The binder covers a surface of loops and strands, with a helix along one edge, on a HIT family protein from Ligilactobacillus acidipiscis. It is an antibody Fv, made of heavy and light variable domains. Nothing here is measured in a lab: the structures are predicted, and each outcome is judged from the computed interface.

Target sequence: MCLFCQIIAHQIPSYKIWEGETTLIILDNAQDMNYHMLIMPKKHVTNIMACDQETLSHLIKVIQMISNHCIDHGFTGVNILNANGKAAGQLIQHLHFHLLARKNGWY

Starting design: VH: QVQLVQSGAEVKKPGSSVKVSCKASGGSFSKYFYSWVRQAPGQGLEWMGSINPSNGKTNYAQKFQGRVTITADESTSTAYMELSSLRSEDTAVYYCARLDGSYMDHWGQGTLVTVSS VL: DIQMTQSPSSVSASVGDRVTITCRASQGIGYILNWYQQKPGKAPKLLIYAVFFLQSGVPSRFSGSGSGTDFTLTISSLQPEDFATYYCQQAYGGYTFGQGTKVEIK

A model of the two together, with the target as the first chain:
Amino acid sequence: MCLFCQIIAHQIPSYKIWEGETTLIILDNAQDMNYHMLIMPKKHVTNIMACDQETLSHLIKVIQMISNHCIDHGFTGVNILNANGKAAGQLIQHLHFHLLARKNGWY
Amino acid sequence: QVQLVQSGAEVKKPGSSVKVSCKASGGSFSKYFYSWVRQAPGQGLEWMGSINPSNGKTNYAQKFQGRVTITADESTSTAYMELSSLRSEDTAVYYCARLDGSYMDHWGQGTLVTVSS
Amino acid sequence: DIQMTQSPSSVSASVGDRVTITCRASQGIGYILNWYQQKPGKAPKLLIYAVFFLQSGVPSRFSGSGSGTDFTLTISSLQPEDFATYYCQQAYGGYTFGQGTKVEIK
């Protein structure tokens, strides 16, 4: 059972930002202190190539919703990153998107 | 809808112990952590500890380590907090709260525990 | 333990005023900061989590800001139901609350 599946199953704690029926957003505790969120399907899907189109379409809608929320709260931009496969730097084999909210001057 | 209902007020003597219950309804008990937070009269909020009912693991504030025991019973959807070696300084309202990850999204009504000689 | 210090201890304000409450952590906690409201004789109620996100049912006049060690709760136009005590709470390591800020009628 992967790390994200353990979080979804409440076996280990996380900082939950938003939870829908099929999608979870958590705050990542990255050392860089960015406002860094992870967006993922609740079901275990390894990567974008293995994900069905309905799930992908819903994930994109959720990413848009949370991006708009960041802009509404004074962030001026967002990065959206997705790595698929170990060769691309995917460490956890559960599909997830990184969202980094950015401000002018960071601070 | 989620509700946390706590046991009634208690009056205790110094040196005794108290056990407060917190029954959860309207949700999946084992999908959340539960915390205990107390508030002395006229004072702020003080976290005591928490439990994951699904595996029984606890996390206690350092101040209460050794005096507090937090347990959960999945069959009754009830969390418990027991505080031993009571002192007058332990007079407070004791709240249970549901943790949705790292924030307390639902709170019980509170249980007044009075410690007097 | 991570200590949370709120300022001011109390504020007297009128309906319609802009109220700002600050909270400082003794070490960096990123964005792992929540705000709670407590009215006399009642349990606390979650207002804001992760610095910015309003809990369901919380009016948009409440907002949060900050990162790292310095955080702010703002009420843009104070309403009669907003007279209460406000607590910040970190969840980066354990769960520690600030000492509270009482918002009172002027």

Binder residues carry the prefix H: or L: for the heavy or light chain, and target residues have no prefix. Numbering is sequential along each chain and follows no antibody scheme. At the start, the heavy chain's binding loops (CDRs) lie along the target loop from His10 to Lys16. The light chain shares Tyr15 and extends over strand residues Ile17 and Tyr35 to helix residues Ile66 and His69.

## Round 1: L:Ile32 to Ala

L:Ile32, in CDR-L1, rests against Tyr15 and Asn29. With alanine in its place, the predicted verdict on binding is an improvement, and this becomes the best design so far.

Alanine touches only Tyr15, but the heavy chain gains contacts: H:Phe33 reaches Ile12, H:Asn52 hydrogen-bonds to the Gln11 backbone, and H:Ser102 pairs backbone to backbone with Ser14. Removing bulk probably lets the whole Fv settle better.

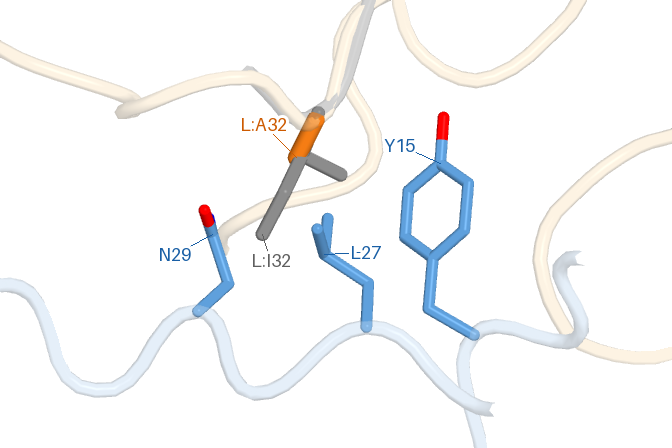
L:Ile32 to Ala, with the old side chain gray, the new one orange, and target residues Tyr15, Leu27 and Asn29 blue. In every panel, a dashed line is a polar contact in that particular model; the text goes by what most predictions agree on, which may be fewer bonds.

## Round 2: L:Tyr92 to Leu

L:Tyr92, in CDR-L3, lies against Gln31. If tested, the leucine version should come out level with the best design so far, so tyrosine stays.

Leucine gives up Gln31 and only grazes Asn29, suggesting that the ring's contact contributes little.

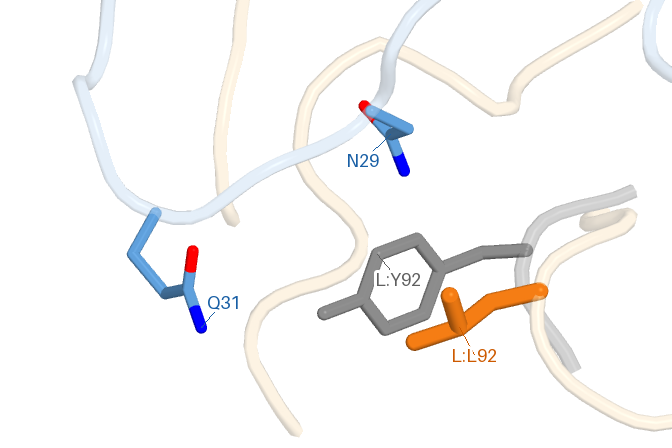
L:Tyr92 to Leu beside target Asn29 and Gln31.

## Round 3: L:Phe53 to Ser

L:Phe53, in CDR-L2, nestles among Ile17, Tyr35, Ile66 and His69. The serine form is predicted to grip the target less tightly and is dropped.

Serine just brushes Tyr35 and His69, and backbone hydrogen bonds from L:Leu33 to Tyr15 and from L:Ala50 to Tyr35 disappear. A small polar group probably cannot replace a ring on this largely hydrophobic patch.

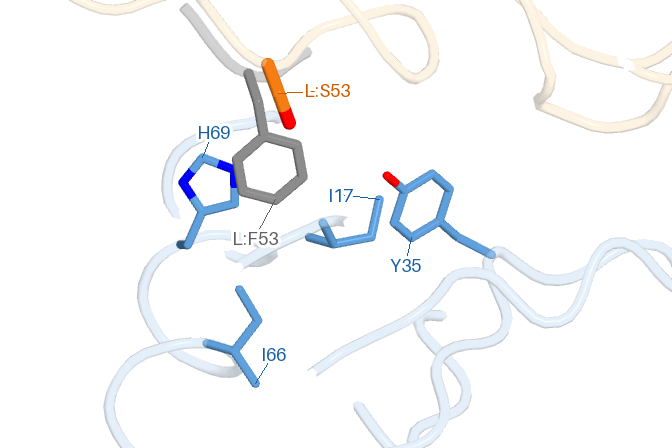
L:Phe53 to Ser among target Ile17, Tyr35, Ile66 and His69.

## Round 4: L:Ala32 to Trp

L:Ala32 touches Tyr15 alone. Changing it to tryptophan decreases the binder's predicted affinity, so alanine remains.

The indole contacts Tyr15, Leu27, Asp28 and Asn29 and hydrogen-bonds to the Asp28 backbone. Although new bonds also form elsewhere, L:Ile29 and L:Tyr31 lose their backbone bonds to Asn29, and L:Tyr31 leaves Leu27. The large ring seems to win its contacts by displacing its own loop.

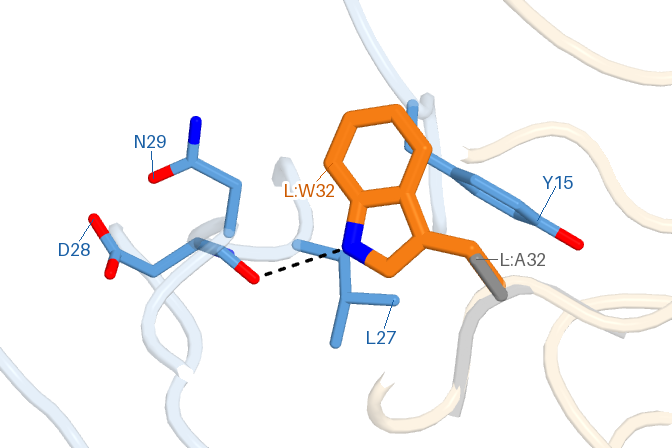
L:Ala32 to Trp with target Tyr15, Leu27, Asp28 and Asn29.

## Round 5: L:Tyr49 to Met

The framework residue L:Tyr49 leans on Ile17 and hydrogen-bonds to its backbone. Methionine here weakens the computed affinity and is not kept.

It still meets Ile17, but has no hydroxyl to make the bond. Hydrophobic contact alone is apparently not enough at this position.

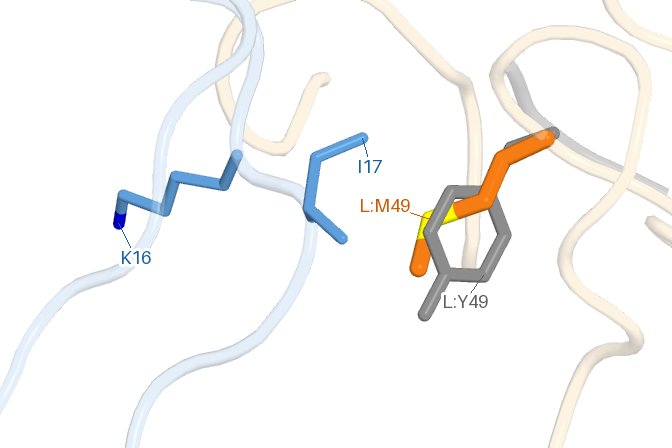
L:Tyr49 to Met near target Lys16 and Ile17.

## Round 6: L:Tyr49 to Asp

Aspartate now replaces the same tyrosine, which both covers Ile17 and bonds to it. The predicted verdict is much worse binding, and tyrosine stays.

The complex cannot be modelled with confidence, so there are no new contacts to read. Plausibly, aspartate is too short to do either job, and its charge is costly to bury beside a hydrophobic residue.

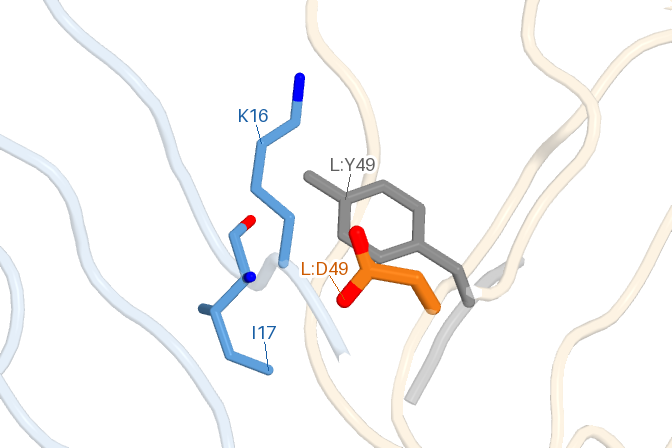
L:Tyr49 to Asp with target Lys16 and Ile17.

## Round 7: L:Ala32 to Tyr

This mutation puts a phenol ring where L:Ala32 meets Tyr15. In a test, it would be expected to fall behind the best design so far, and it is set aside.

Tyrosine contacts Tyr15, Leu27 and Asn29 and bonds to the Asn29 backbone. As with tryptophan, however, L:Ile29 and L:Tyr31 lose their bonds to Asn29, and L:Tyr31 loses Leu27. The repeated pattern points to crowding.

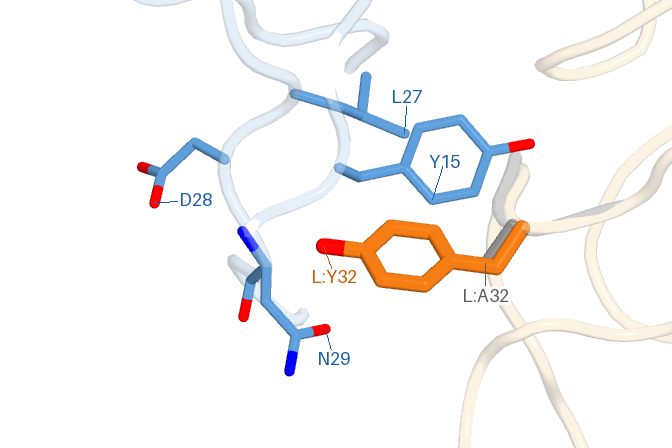
L:Ala32 to Tyr beside target Tyr15, Leu27, Asp28 and Asn29.

## Round 8: H:Phe33 to Tyr

H:Phe33, in CDR-H1, sits on Ile12 and Pro13. The tyrosine form is modelled to hold the target about as tightly, so phenylalanine is retained.

The ring keeps Pro13 but loses Ile12, and H:Asn52 loses its bond to the Gln11 backbone. Both lost contacts first appear in round 1, so they probably do not explain that gain by themselves.

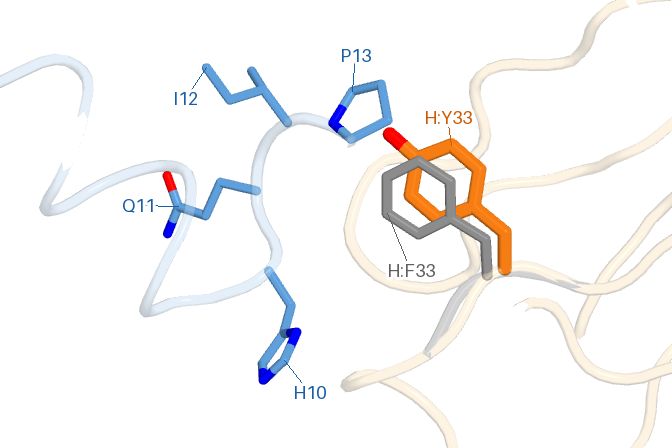
H:Phe33 to Tyr along target His10, Gln11, Ile12 and Pro13.

## Round 9: H:Ser102 to Asp

H:Ser102, in CDR-H3, touches Tyr15 and bonds to the Ser14 backbone through both its hydroxyl and its own backbone. The change to aspartate lowers the expected affinity and is discarded.

Aspartate keeps Tyr15 but loses the bonds to Ser14, while contacts with Gln11, Ile12 and Leu27 lapse elsewhere. A carboxylate cannot donate a hydrogen bond and may be repelled by backbone carbonyl oxygens, which could unsettle the loop.

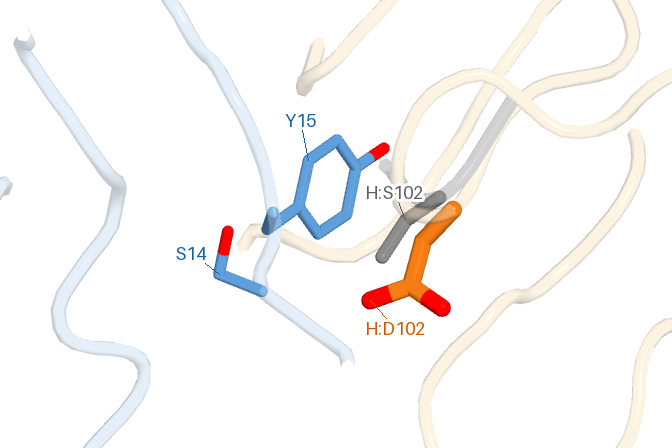
H:Ser102 to Asp next to target Ser14 and Tyr15.

## Round 10: L:Ala32 to Glu

Glutamate brings length and charge to the spot where L:Ala32 touches Tyr15. It weakens the modelled affinity, and alanine again stays.

Glutamate still contacts Tyr15, but the binder shifts on the target. H:Phe33 leaves Ile12, and the backbone bonds from H:Ser102 to Ser14 and from L:Tyr31 to Asn29 break. Branched, aromatic and acidic residues all trail alanine here, making size the likely common cause.

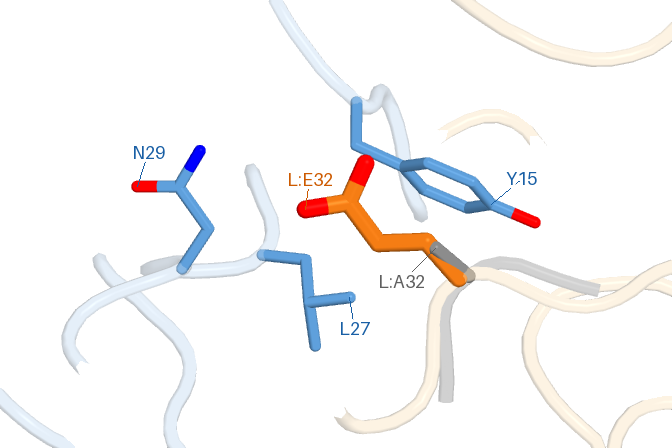
L:Ala32 to Glu near target Tyr15, Leu27 and Asn29.

## Round 11: L:Tyr92 to Ile

L:Tyr92, which contacts Gln31, is exchanged for a branched aliphatic residue. The computed verdict is that binding holds steady, and the best design so far is unchanged.

Like leucine, isoleucine merely skims Asn29. This supports the idea that the interface depends little on this side chain.

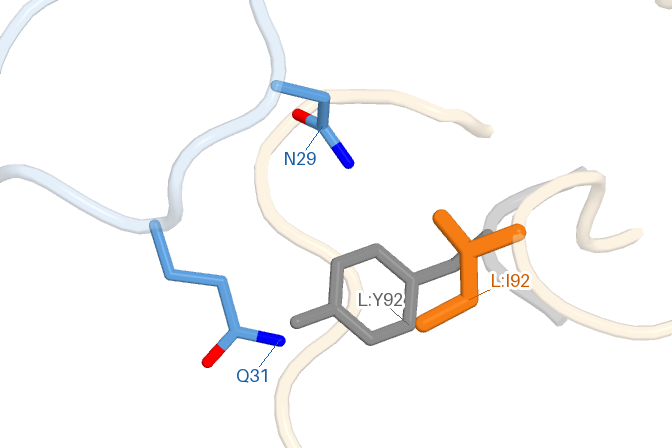
L:Tyr92 to Ile with target Asn29 and Gln31.

## Round 12: L:Ala50 to Gly

L:Ala50, in CDR-L2, presses on Tyr15, and its backbone hydrogen-bonds to Tyr15 and Tyr35. If tested, glycine is expected to finish about even with the best design so far, so alanine is kept.

Glycine preserves those backbone bonds, though the packing is lost, as is the bond from L:Leu33 to Tyr15. The backbone seems to matter more here than the methyl group.

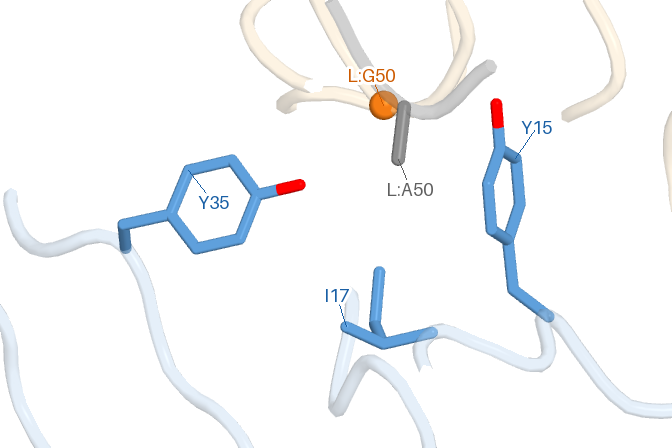
L:Ala50 to Gly among target Tyr15, Ile17 and Tyr35.

## Round 13: H:Asn55 to Tyr

H:Asn55, in CDR-H2, hardly reaches Gln11. The tyrosine form is predicted to grip about as tightly and is not adopted.

Tyrosine both lies against Gln11 and hydrogen-bonds to it, so the contacts alone do not explain the result. One possibility is that the new bond only replaces one with water.

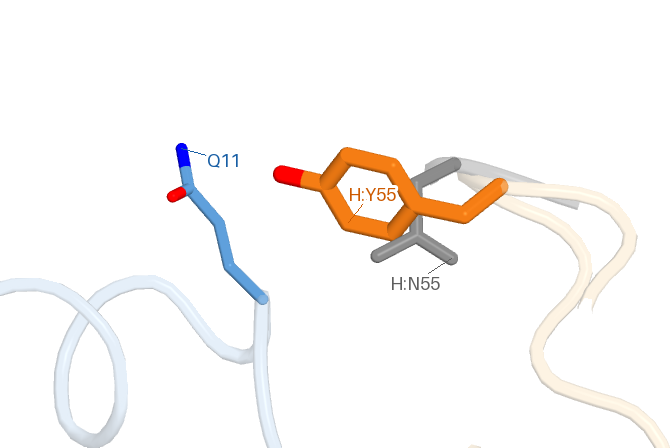
H:Asn55 to Tyr beside target Gln11.

## Round 14: H:Ser102 to Lys

Lysine replaces H:Ser102, which bonds to the Ser14 backbone and rests on Tyr15. The change increases the binder's predicted affinity and is carried forward into the best design so far.

Lysine gives up the hydroxyl's bond, keeps the backbone pairing with Ser14, and stretches across Pro13, Ser14 and Tyr15. Its long hydrocarbon stem probably supplies packing that serine and aspartate cannot. No salt bridge appears for it, so any role for the positive charge is uncertain.

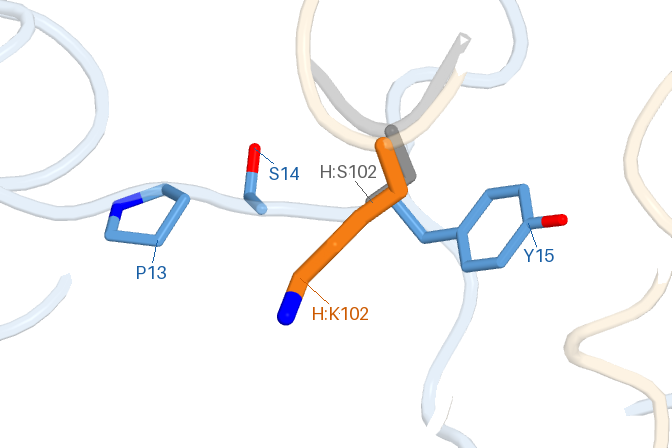
H:Ser102 to Lys along target Pro13, Ser14 and Tyr15.

## Round 15: H:Ser30 to Asn

H:Ser30, in CDR-H1, makes only glancing contact with His10. Asparagine leaves the predicted affinity about as it is, so serine stays.

The new side chain is just as peripheral. H:Lys102 loses its backbone bond to Ser14 without evident cost, which suggests that this bond is dispensable when lysine's packing is present.

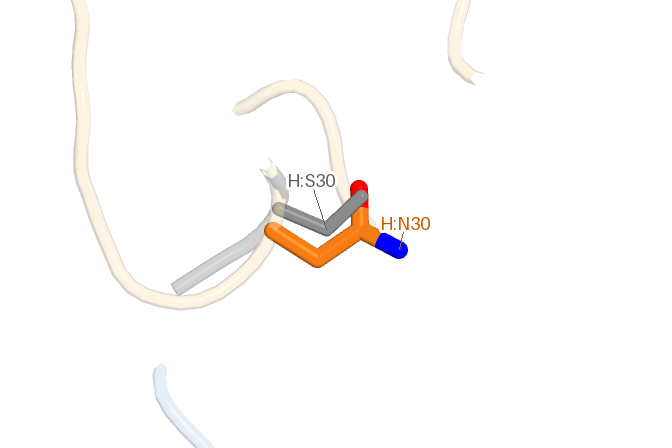
H:Ser30 to Asn, with no target residue close enough to be drawn.

## The resulting design

The best design overall combines L:Ile32 to Ala with H:Ser102 to Lys. It is predicted to bind far better than the starting design, and its interface is modelled with moderate confidence.

Final design: VH: QVQLVQSGAEVKKPGSSVKVSCKASGGSFSKYFYSWVRQAPGQGLEWMGSINPSNGKTNYAQKFQGRVTITADESTSTAYMELSSLRSEDTAVYYCARLDGKYMDHWGQGTLVTVSS VL: DIQMTQSPSSVSASVGDRVTITCRASQGIGYALNWYQQKPGKAPKLLIYAVFFLQSGVPSRFSGSGSGTDFTLTISSLQPEDFATYYCQQAYGGYTFGQGTKVEIK

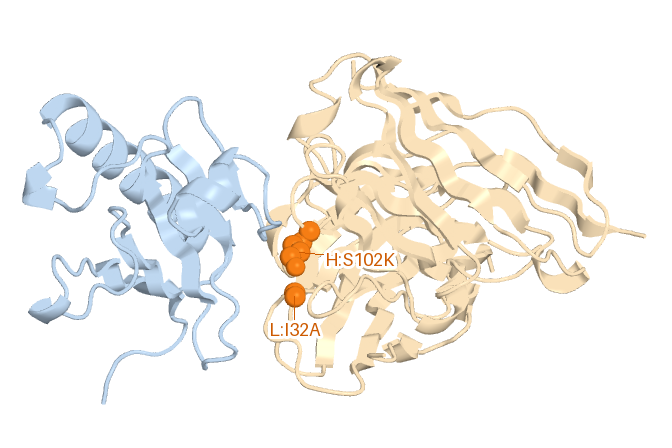
The whole final complex, with the target pale blue, the binder pale orange and the side chains that differ from the start as orange spheres.

## What this target wants

The modelled interface centres on the target's Tyr15, which is surrounded by CDR-H3 and all three light-chain loops. Beside it, the predictions favor aromatic anchors: L:Phe53 to cover the patch between the strands and the helix, and L:Tyr49 to give Ile17 both packing and a hydrogen bond to its backbone. They also favor a small residue at L:32 and a long one, lysine, at H:102. The salt bridge from H:Asp100 to Lys16 and the packing of H:Tyr103, L:Tyr31 and L:Phe52 appear in both the starting and final models, though no round tests them.

The substitutions tried at L:50, L:92, H:30, H:33 and H:55 make little predicted difference. The predictions argue against adding bulk at L:32, replacing the ring at L:53 with a small polar group, and giving up the tyrosine at L:49. They also disfavor acidic side chains at L:32, H:102 and especially L:49.